Designing a nanobody against a Dabb family protein

The target is a Dabb family protein from a Candidatus Manganitrophaceae bacterium, and the sequence may cover just one domain.

Target sequence: MLKHIVIWQLKEAVEDRSYSENAHVLRETLESLVGKIPGLLKIEVGFDENAKDPDVVLYSELESWEALSVYKEHPDHQAVIPLVKTLCTARRVVDYEV

Starting nanobody: QVQLQESGGGLVQAGGSLRLSCAASGRTSIVLVIGWFRQAPGKEREFVATVRLKSGDAVYADFVKGRFTLSRDNAKNMVYLQMNSLKPEDTAVYYCGANLLRELTDNEATYIYWGQGTQVTVSS

Predicted complex (target, then binder):
Amino acid sequence: MLKHIVIWQLKEAVEDRSYSENAHVLRETLESLVGKIPGLLKIEVGFDENAKDPDVVLYSELESWEALSVYKEHPDHQAVIPLVKTLCTARRVVDYEV
Amino acid sequence: QVQLQESGGGLVQAGGSLRLSCAASGRTSIVLVIGWFRQAPGKEREFVATVRLKSGDAVYADFVKGRFTLSRDNAKNMVYLQMNSLKPEDTAVYYCGANLLRELTDNEATYIYWGQGTQVTVSS
């Protein structure tokens, strides 16, 4: 099992929405990928709802390194990349097996 | 989540008119653009028209310019596609898609949520 963890900072006031609104947009969009992509076992998008400008974390579980490659190239994942690039900056990624 | 449902399709004679509806439900406040695409049998899905919900600004494909008009009722979370002077070549399944960014684009990949489609059949 592979853990794929991504952290972003939200950009200020993008698309005339607040940080909180844009964090919820990311959660809904990214969590909808579960069940659409082979080998993607879990997605959870988290942020501190009490913070004004929270960082956003994607926590995901994949079957394997091969499943991670499938995930990255999958059309449904590719479709959300413009949204993430528009709303977010300062991307950090950690990948590890357990 | 956002759910979209098309309606208003059917059989019409050439030269006739139909009005398609796209009803949005769920977390509709995050939807900024609604677009219409169509797919005829054996063809790729092609862009028809798209509208920015807040401003009403719209873009139309060249082949439907002057015949189709977008409108919206934001209080009801509805977008309408008025189709006039219909031709047999307009026969297709029509889909509405939702974009969470405000760009008015003809690229179907940028539309994240889709309806199930409504059949439009134009007889000669």

The site combines a loop (V14 to R17) with two helical stretches, one spanning E21 to S32 and the other A79 to L87. Numbering runs sequentially along each chain, with no antibody scheme. All structures and binding outcomes here are computed, not measured.

Each round alters the current lead, initially the starting nanobody. Changed residues belong to the binder, and the residues they contact belong to the target.

Problem: What does R27->T/K54->R/L101->I/Y113->F, spanning all three CDRs, do?

Solution: It is predicted to weaken binding. R27 had a salt bridge with E28, and L101 lay against E15, L83 and T86, while K54 and Y113 only grazed the target. The variant cannot be placed reliably, and no single change can be blamed.

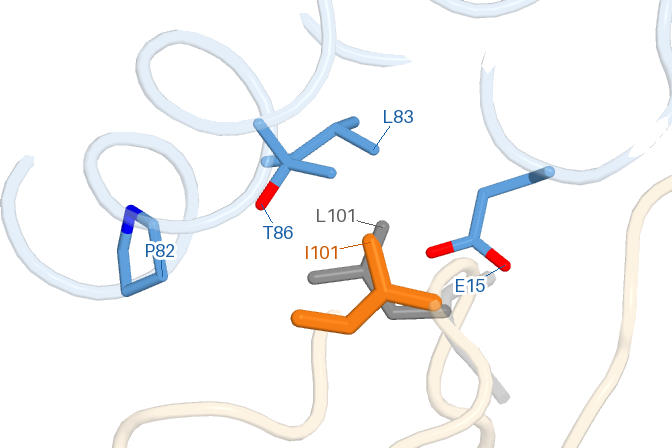
L101->I near target E15, P82, L83 and T86, with the old side chain gray, the new one orange and target residues blue. Dashes in these pictures mark polar contacts in a single prediction; the text goes by what most predictions agree on, which may be fewer bonds.

Problem: How does T110->Q in CDR3 fare?

Solution: Predicted binding is essentially unchanged. Threonine had no stable partner, and the longer glutamine reaches P82. Meanwhile the binder's L100 trades L83 for V25. The change is not kept.

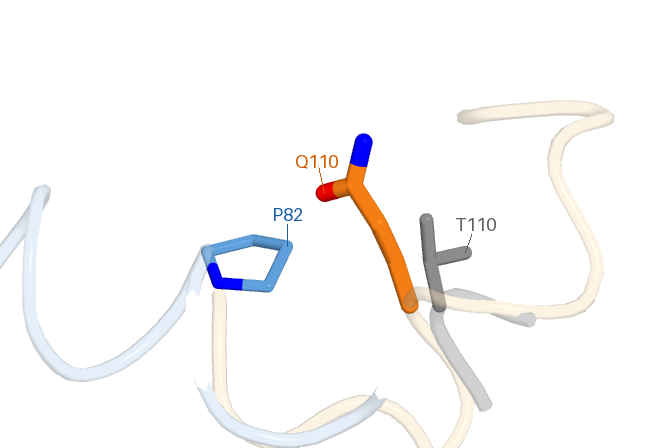
T110->Q beside target P82.

Problem: What follows from L32->S/R52->D/N99->K/L101->Y, across the three CDRs?

Solution: The modelled interface deteriorates, and no dependable pose emerges. R52 and N99 had no lasting contacts, but both leucines rested on E15, and L101 also on L83 and T86. More polar replacements may suit those surfaces less, though the changes cannot be separated.

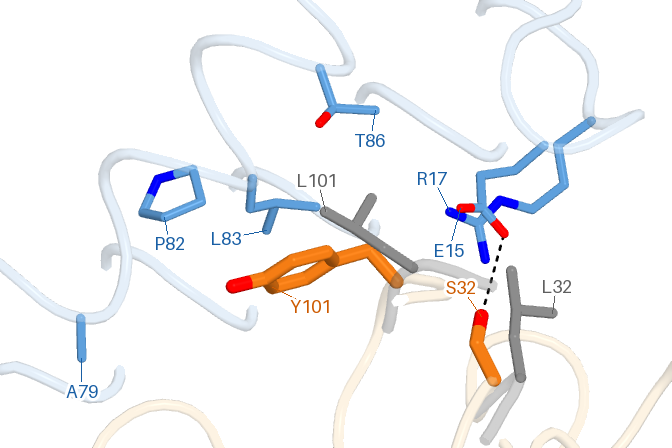
L101->Y and L32->S near target E15, R17, L83 and T86.

Problem: What happens with R27->W in CDR1?

Solution: It is predicted to strengthen binding and becomes the current lead. Arginine paired with E28, whereas tryptophan lies against H24 and V25. Covering this helix with a broad ring appears to be worth more than the salt bridge, which may have had to compete with water.

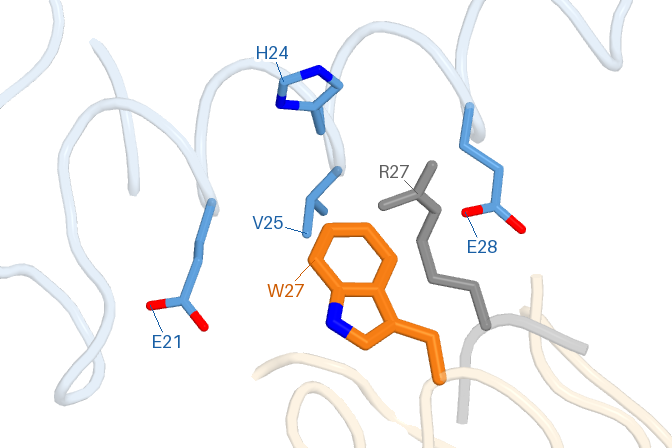
R27->W near target E21, H24, V25 and E28.

Problem: How does W27->F/I30->E/L32->R/L101->H, in CDR1 and CDR3, compare?

Solution: It is computed to be highly unfavorable. W27 and I30 had covered V25, L32 touched E15, and L101 reached L83 and T86. With no trustworthy pose, the cause is uncertain, but three hydrophobic contact residues become charged or polar at once.

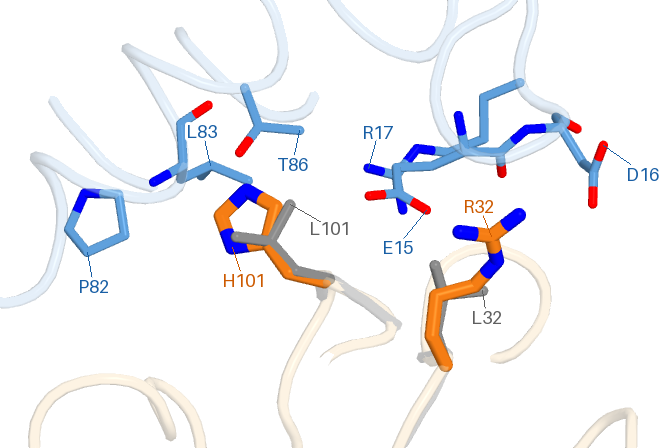
L101->H and L32->R, overlaid on the earlier design's pose, near target E15, D16, R17, L83 and T86.

Problem: What does L100->I in CDR3 do?

Solution: It is predicted to impair binding. Leucine touched L83 and hydrogen-bonded to R17 through the backbone, while the isoleucine variant has no convincing placement. The two are isomers, so branching next to the backbone may be the difficulty.

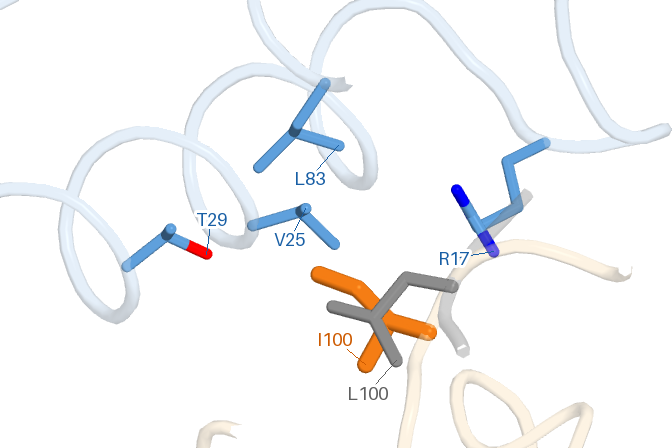
L100->I near target R17, V25, T29 and L83.

Problem: And K54->R alone, in CDR2?

Solution: It underperforms in silico. Lysine only brushed D16, and arginine keeps the positive charge, yet the pose becomes uncertain. The contacts do not explain this.

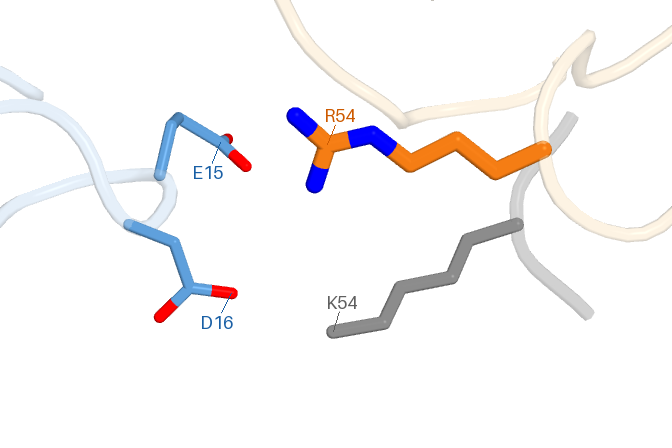
K54->R near target E15 and D16.

Problem: What comes of A109->V in CDR3?

Solution: The change is computed to be about neutral and is dropped. Alanine skimmed A79, and valine skims Q78 as well, probably too lightly to matter.

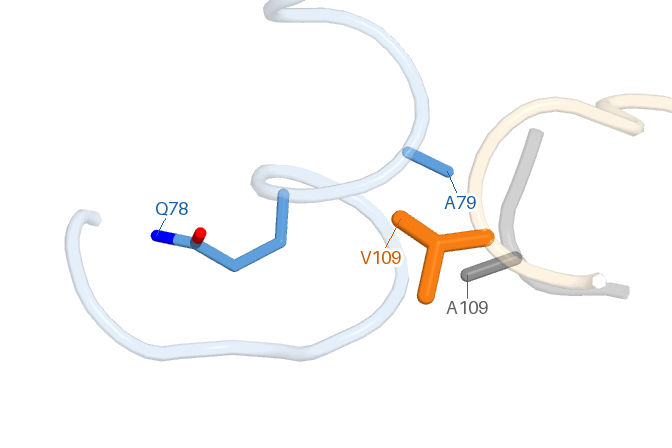
A109->V beside target Q78 and A79.

Problem: How does I30->T/L32->F/L100->F/R102->Y, in CDR1 and CDR3, fare?

Solution: The modelled interface deteriorates sharply, leaving no reliable pose. I30 and L100 had backbone hydrogen bonds to R17, L32 touched E15, and R102 formed a salt bridge with E15. Losing a positive charge beside this acidic loop is one plausible contributor among several.

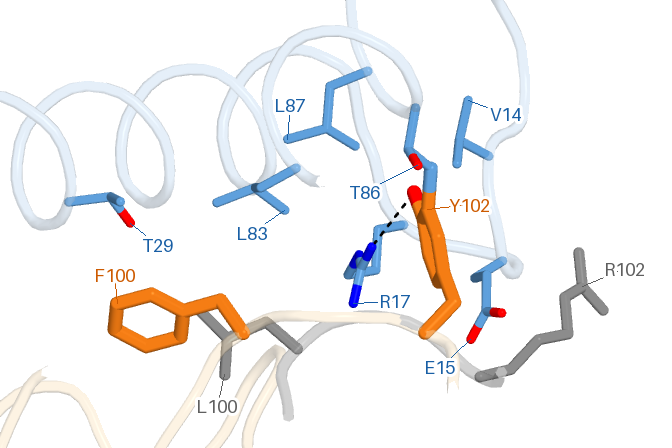
L100->F and R102->Y near target E15, R17, T29 and L83.

Problem: What does L101->F in CDR3 do?

Solution: It is predicted to improve binding and joins W27 in the current lead. Leucine touched E15, L83 and T86, and phenylalanine covers P82, L83 and T86, a largely nonpolar patch that plausibly suits its ring. The binder's L100, A109 and T110 also settle against V25, D76 and A79, respectively, although Q1 loses its hydrogen bond to E28 and W27 leaves V25.

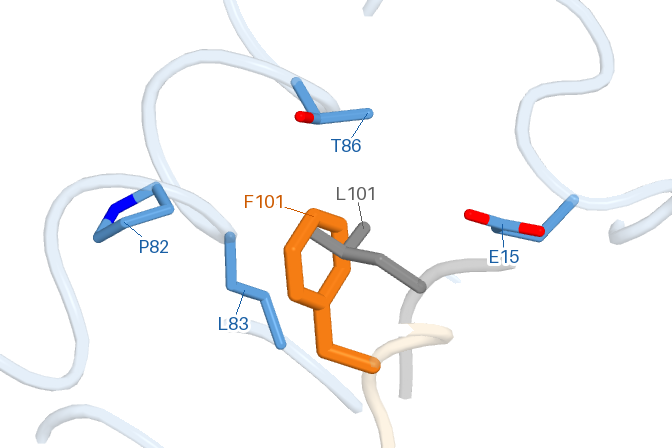
L101->F near target E15, P82, L83 and T86.

Problem: What about L100->F alone, one position earlier?

Solution: This is computed to be unfavorable. Phenylalanine keeps the backbone bond to R17 and the V25 contact, and adds E28, but the binder's F101 loses P82. The larger ring may disturb its neighbor in this version of the loop.

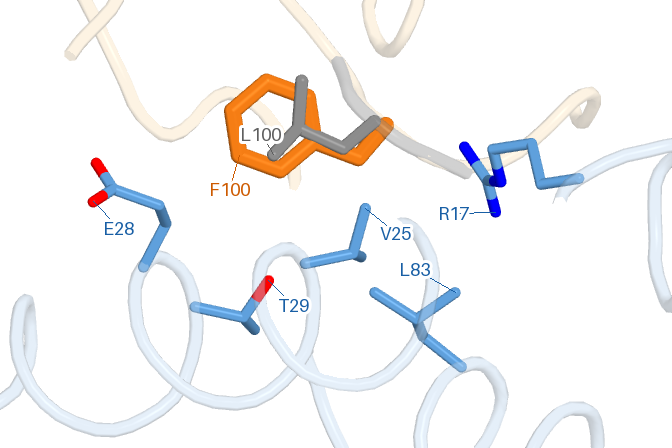
L100->F near target R17, V25, E28, T29 and L83.

Problem: How does I112->L, late in CDR3, compare?

Solution: It is predicted to weaken binding greatly. Isoleucine lay along E28, T29 and S32, while leucine retains only the first two. Side-chain shape seems important here, though one lost contact hardly explains so large an effect.

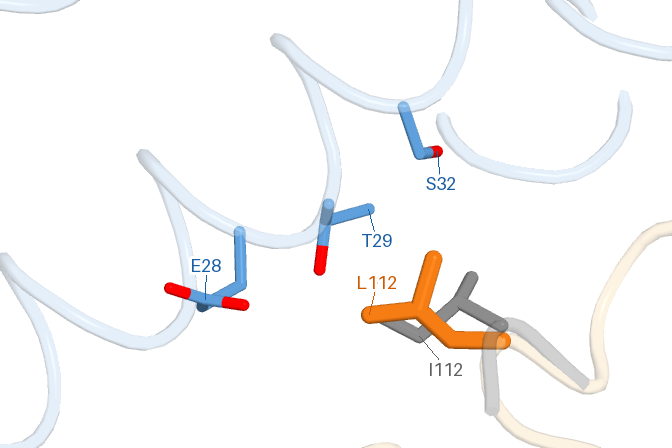
I112->L against target E28, T29 and S32.

Problem: What follows from S29->R/L100->F/F101->H/A109->I, in CDR1 and CDR3?

Solution: The set underperforms in silico. Where serine grazed E21, arginine forms a salt bridge. I109 adds P75 and A79 to alanine's D76 contact, and H101 keeps phenylalanine's partners. However, position 100 loses its bond to R17 while gaining E28, and the binder's I112 leaves E28 and S32. These losses may outweigh the gains.

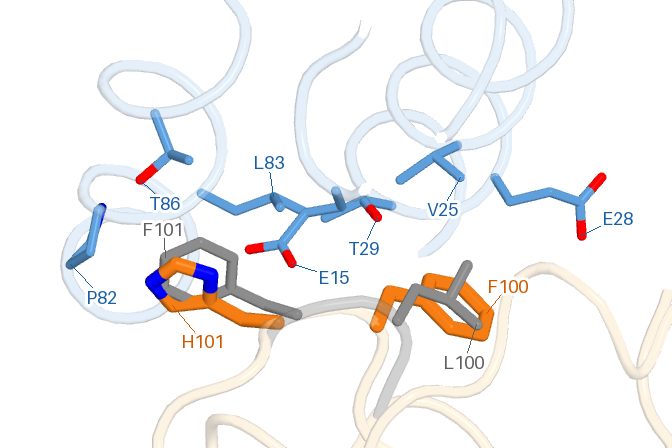
L100->F and F101->H near target V25, E28, P82, L83 and T86.

Problem: What does T110->Q do now that W27 and F101 are present?

Solution: Predicted binding again holds level, and the lead stays. Threonine rested on A79, and glutamine adds a hydrogen bond to that residue's backbone. The bond may merely replace one with water.

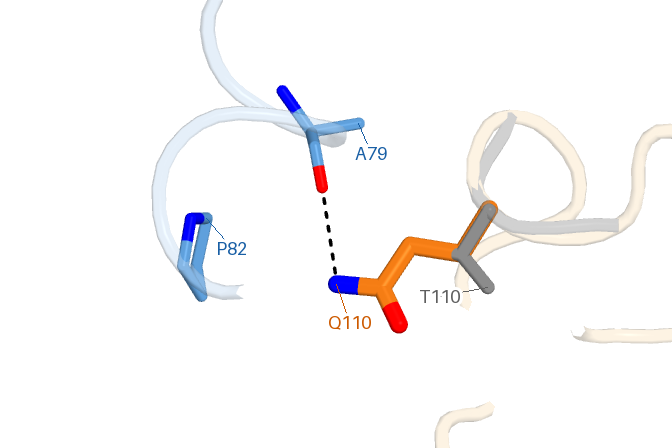
T110->Q near target A79 and P82.

Problem: How does L100->Y in CDR3 fare?

Solution: It is predicted to impair binding severely. Leucine's R17 bond and V25 contact give way to an unresolved pose. Phenylalanine could still be placed here, so tyrosine's extra hydroxyl may lack room or a partner.

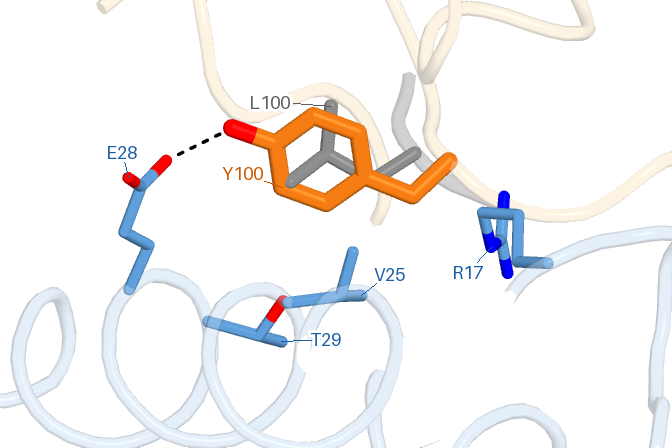
L100->Y near target R17, V25, E28 and T29.

Problem: What does N99->R/L100->F/T110->Q/Y113->S, all in CDR3, do?

Solution: The modelled interface improves greatly, and all four changes are kept. R99 grazes L83, where asparagine had no steady contact. F100 keeps R17 and V25 and adds E28, and Q110 swaps packing on A79 for a bond to its backbone. S113 gives up tyrosine's hydrogen bond to E28, while the binder's Q1 regains its own. F101 gains E15 and V25 but loses P82, W27 leaves E21, and K54 loses a salt bridge with D16.

Alone, F100 was unfavorable and Q110 neutral, so context appears to matter. Perhaps the smaller S113 makes room for F100 near E28, but no variant isolates this.

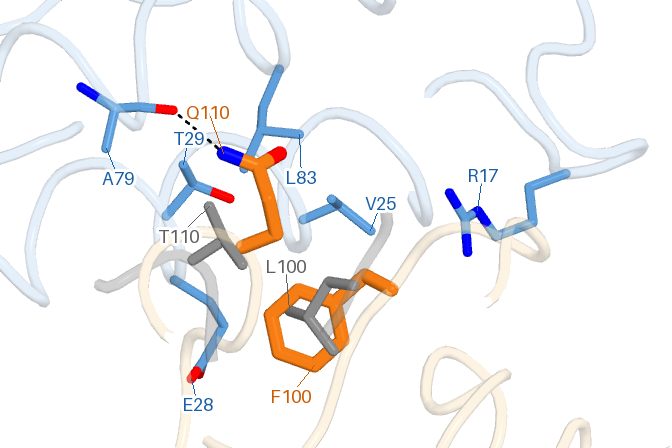
L100->F and T110->Q near target R17, V25, E28, A79 and L83.

The best design overall carries R27->W/N99->R/L100->F/L101->F/T110->Q/Y113->S. It far outperforms the start in silico, with moderate confidence in its predicted interface.

Final nanobody: QVQLQESGGGLVQAGGSLRLSCAASGWTSIVLVIGWFRQAPGKEREFVATVRLKSGDAVYADFVKGRFTLSRDNAKNMVYLQMNSLKPEDTAVYYCGARFFRELTDNEAQYISWGQGTQVTVSS

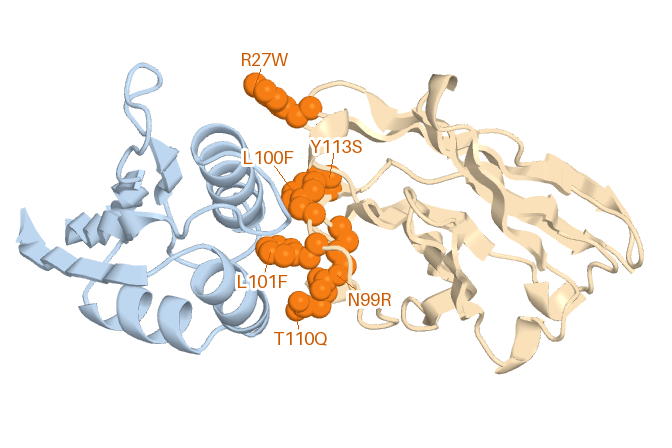
The final complex, with the target pale blue, the binder pale orange and side chains that differ from the start as orange spheres.

For this target, the predictions favor hydrophobic coverage of the helices. The clearest support is for tryptophan at binder position 27, against H24, phenylalanine at 101, against L83, T86 and L87, and isoleucine at 112, against T29. Position 100 suits leucine over V25, or phenylalanine when accompanied by the changes at 99, 110 and 113.

Around this core, the best model uses I30 on V25, L32 on E15, and a positive R102 against E15 and D16, although none was varied alone. Backbone hydrogen bonds link binder positions 30 and 100 to R17, and Q1 and V2 to E28. Positions 109 and 110 appear more tolerant.

The predictions argue against isoleucine or tyrosine at 100, leucine at 112 and arginine at 54, and less directly against making several hydrophobic contact residues polar together. An added hydrogen bond or salt bridge is not by itself enough to expect stronger binding.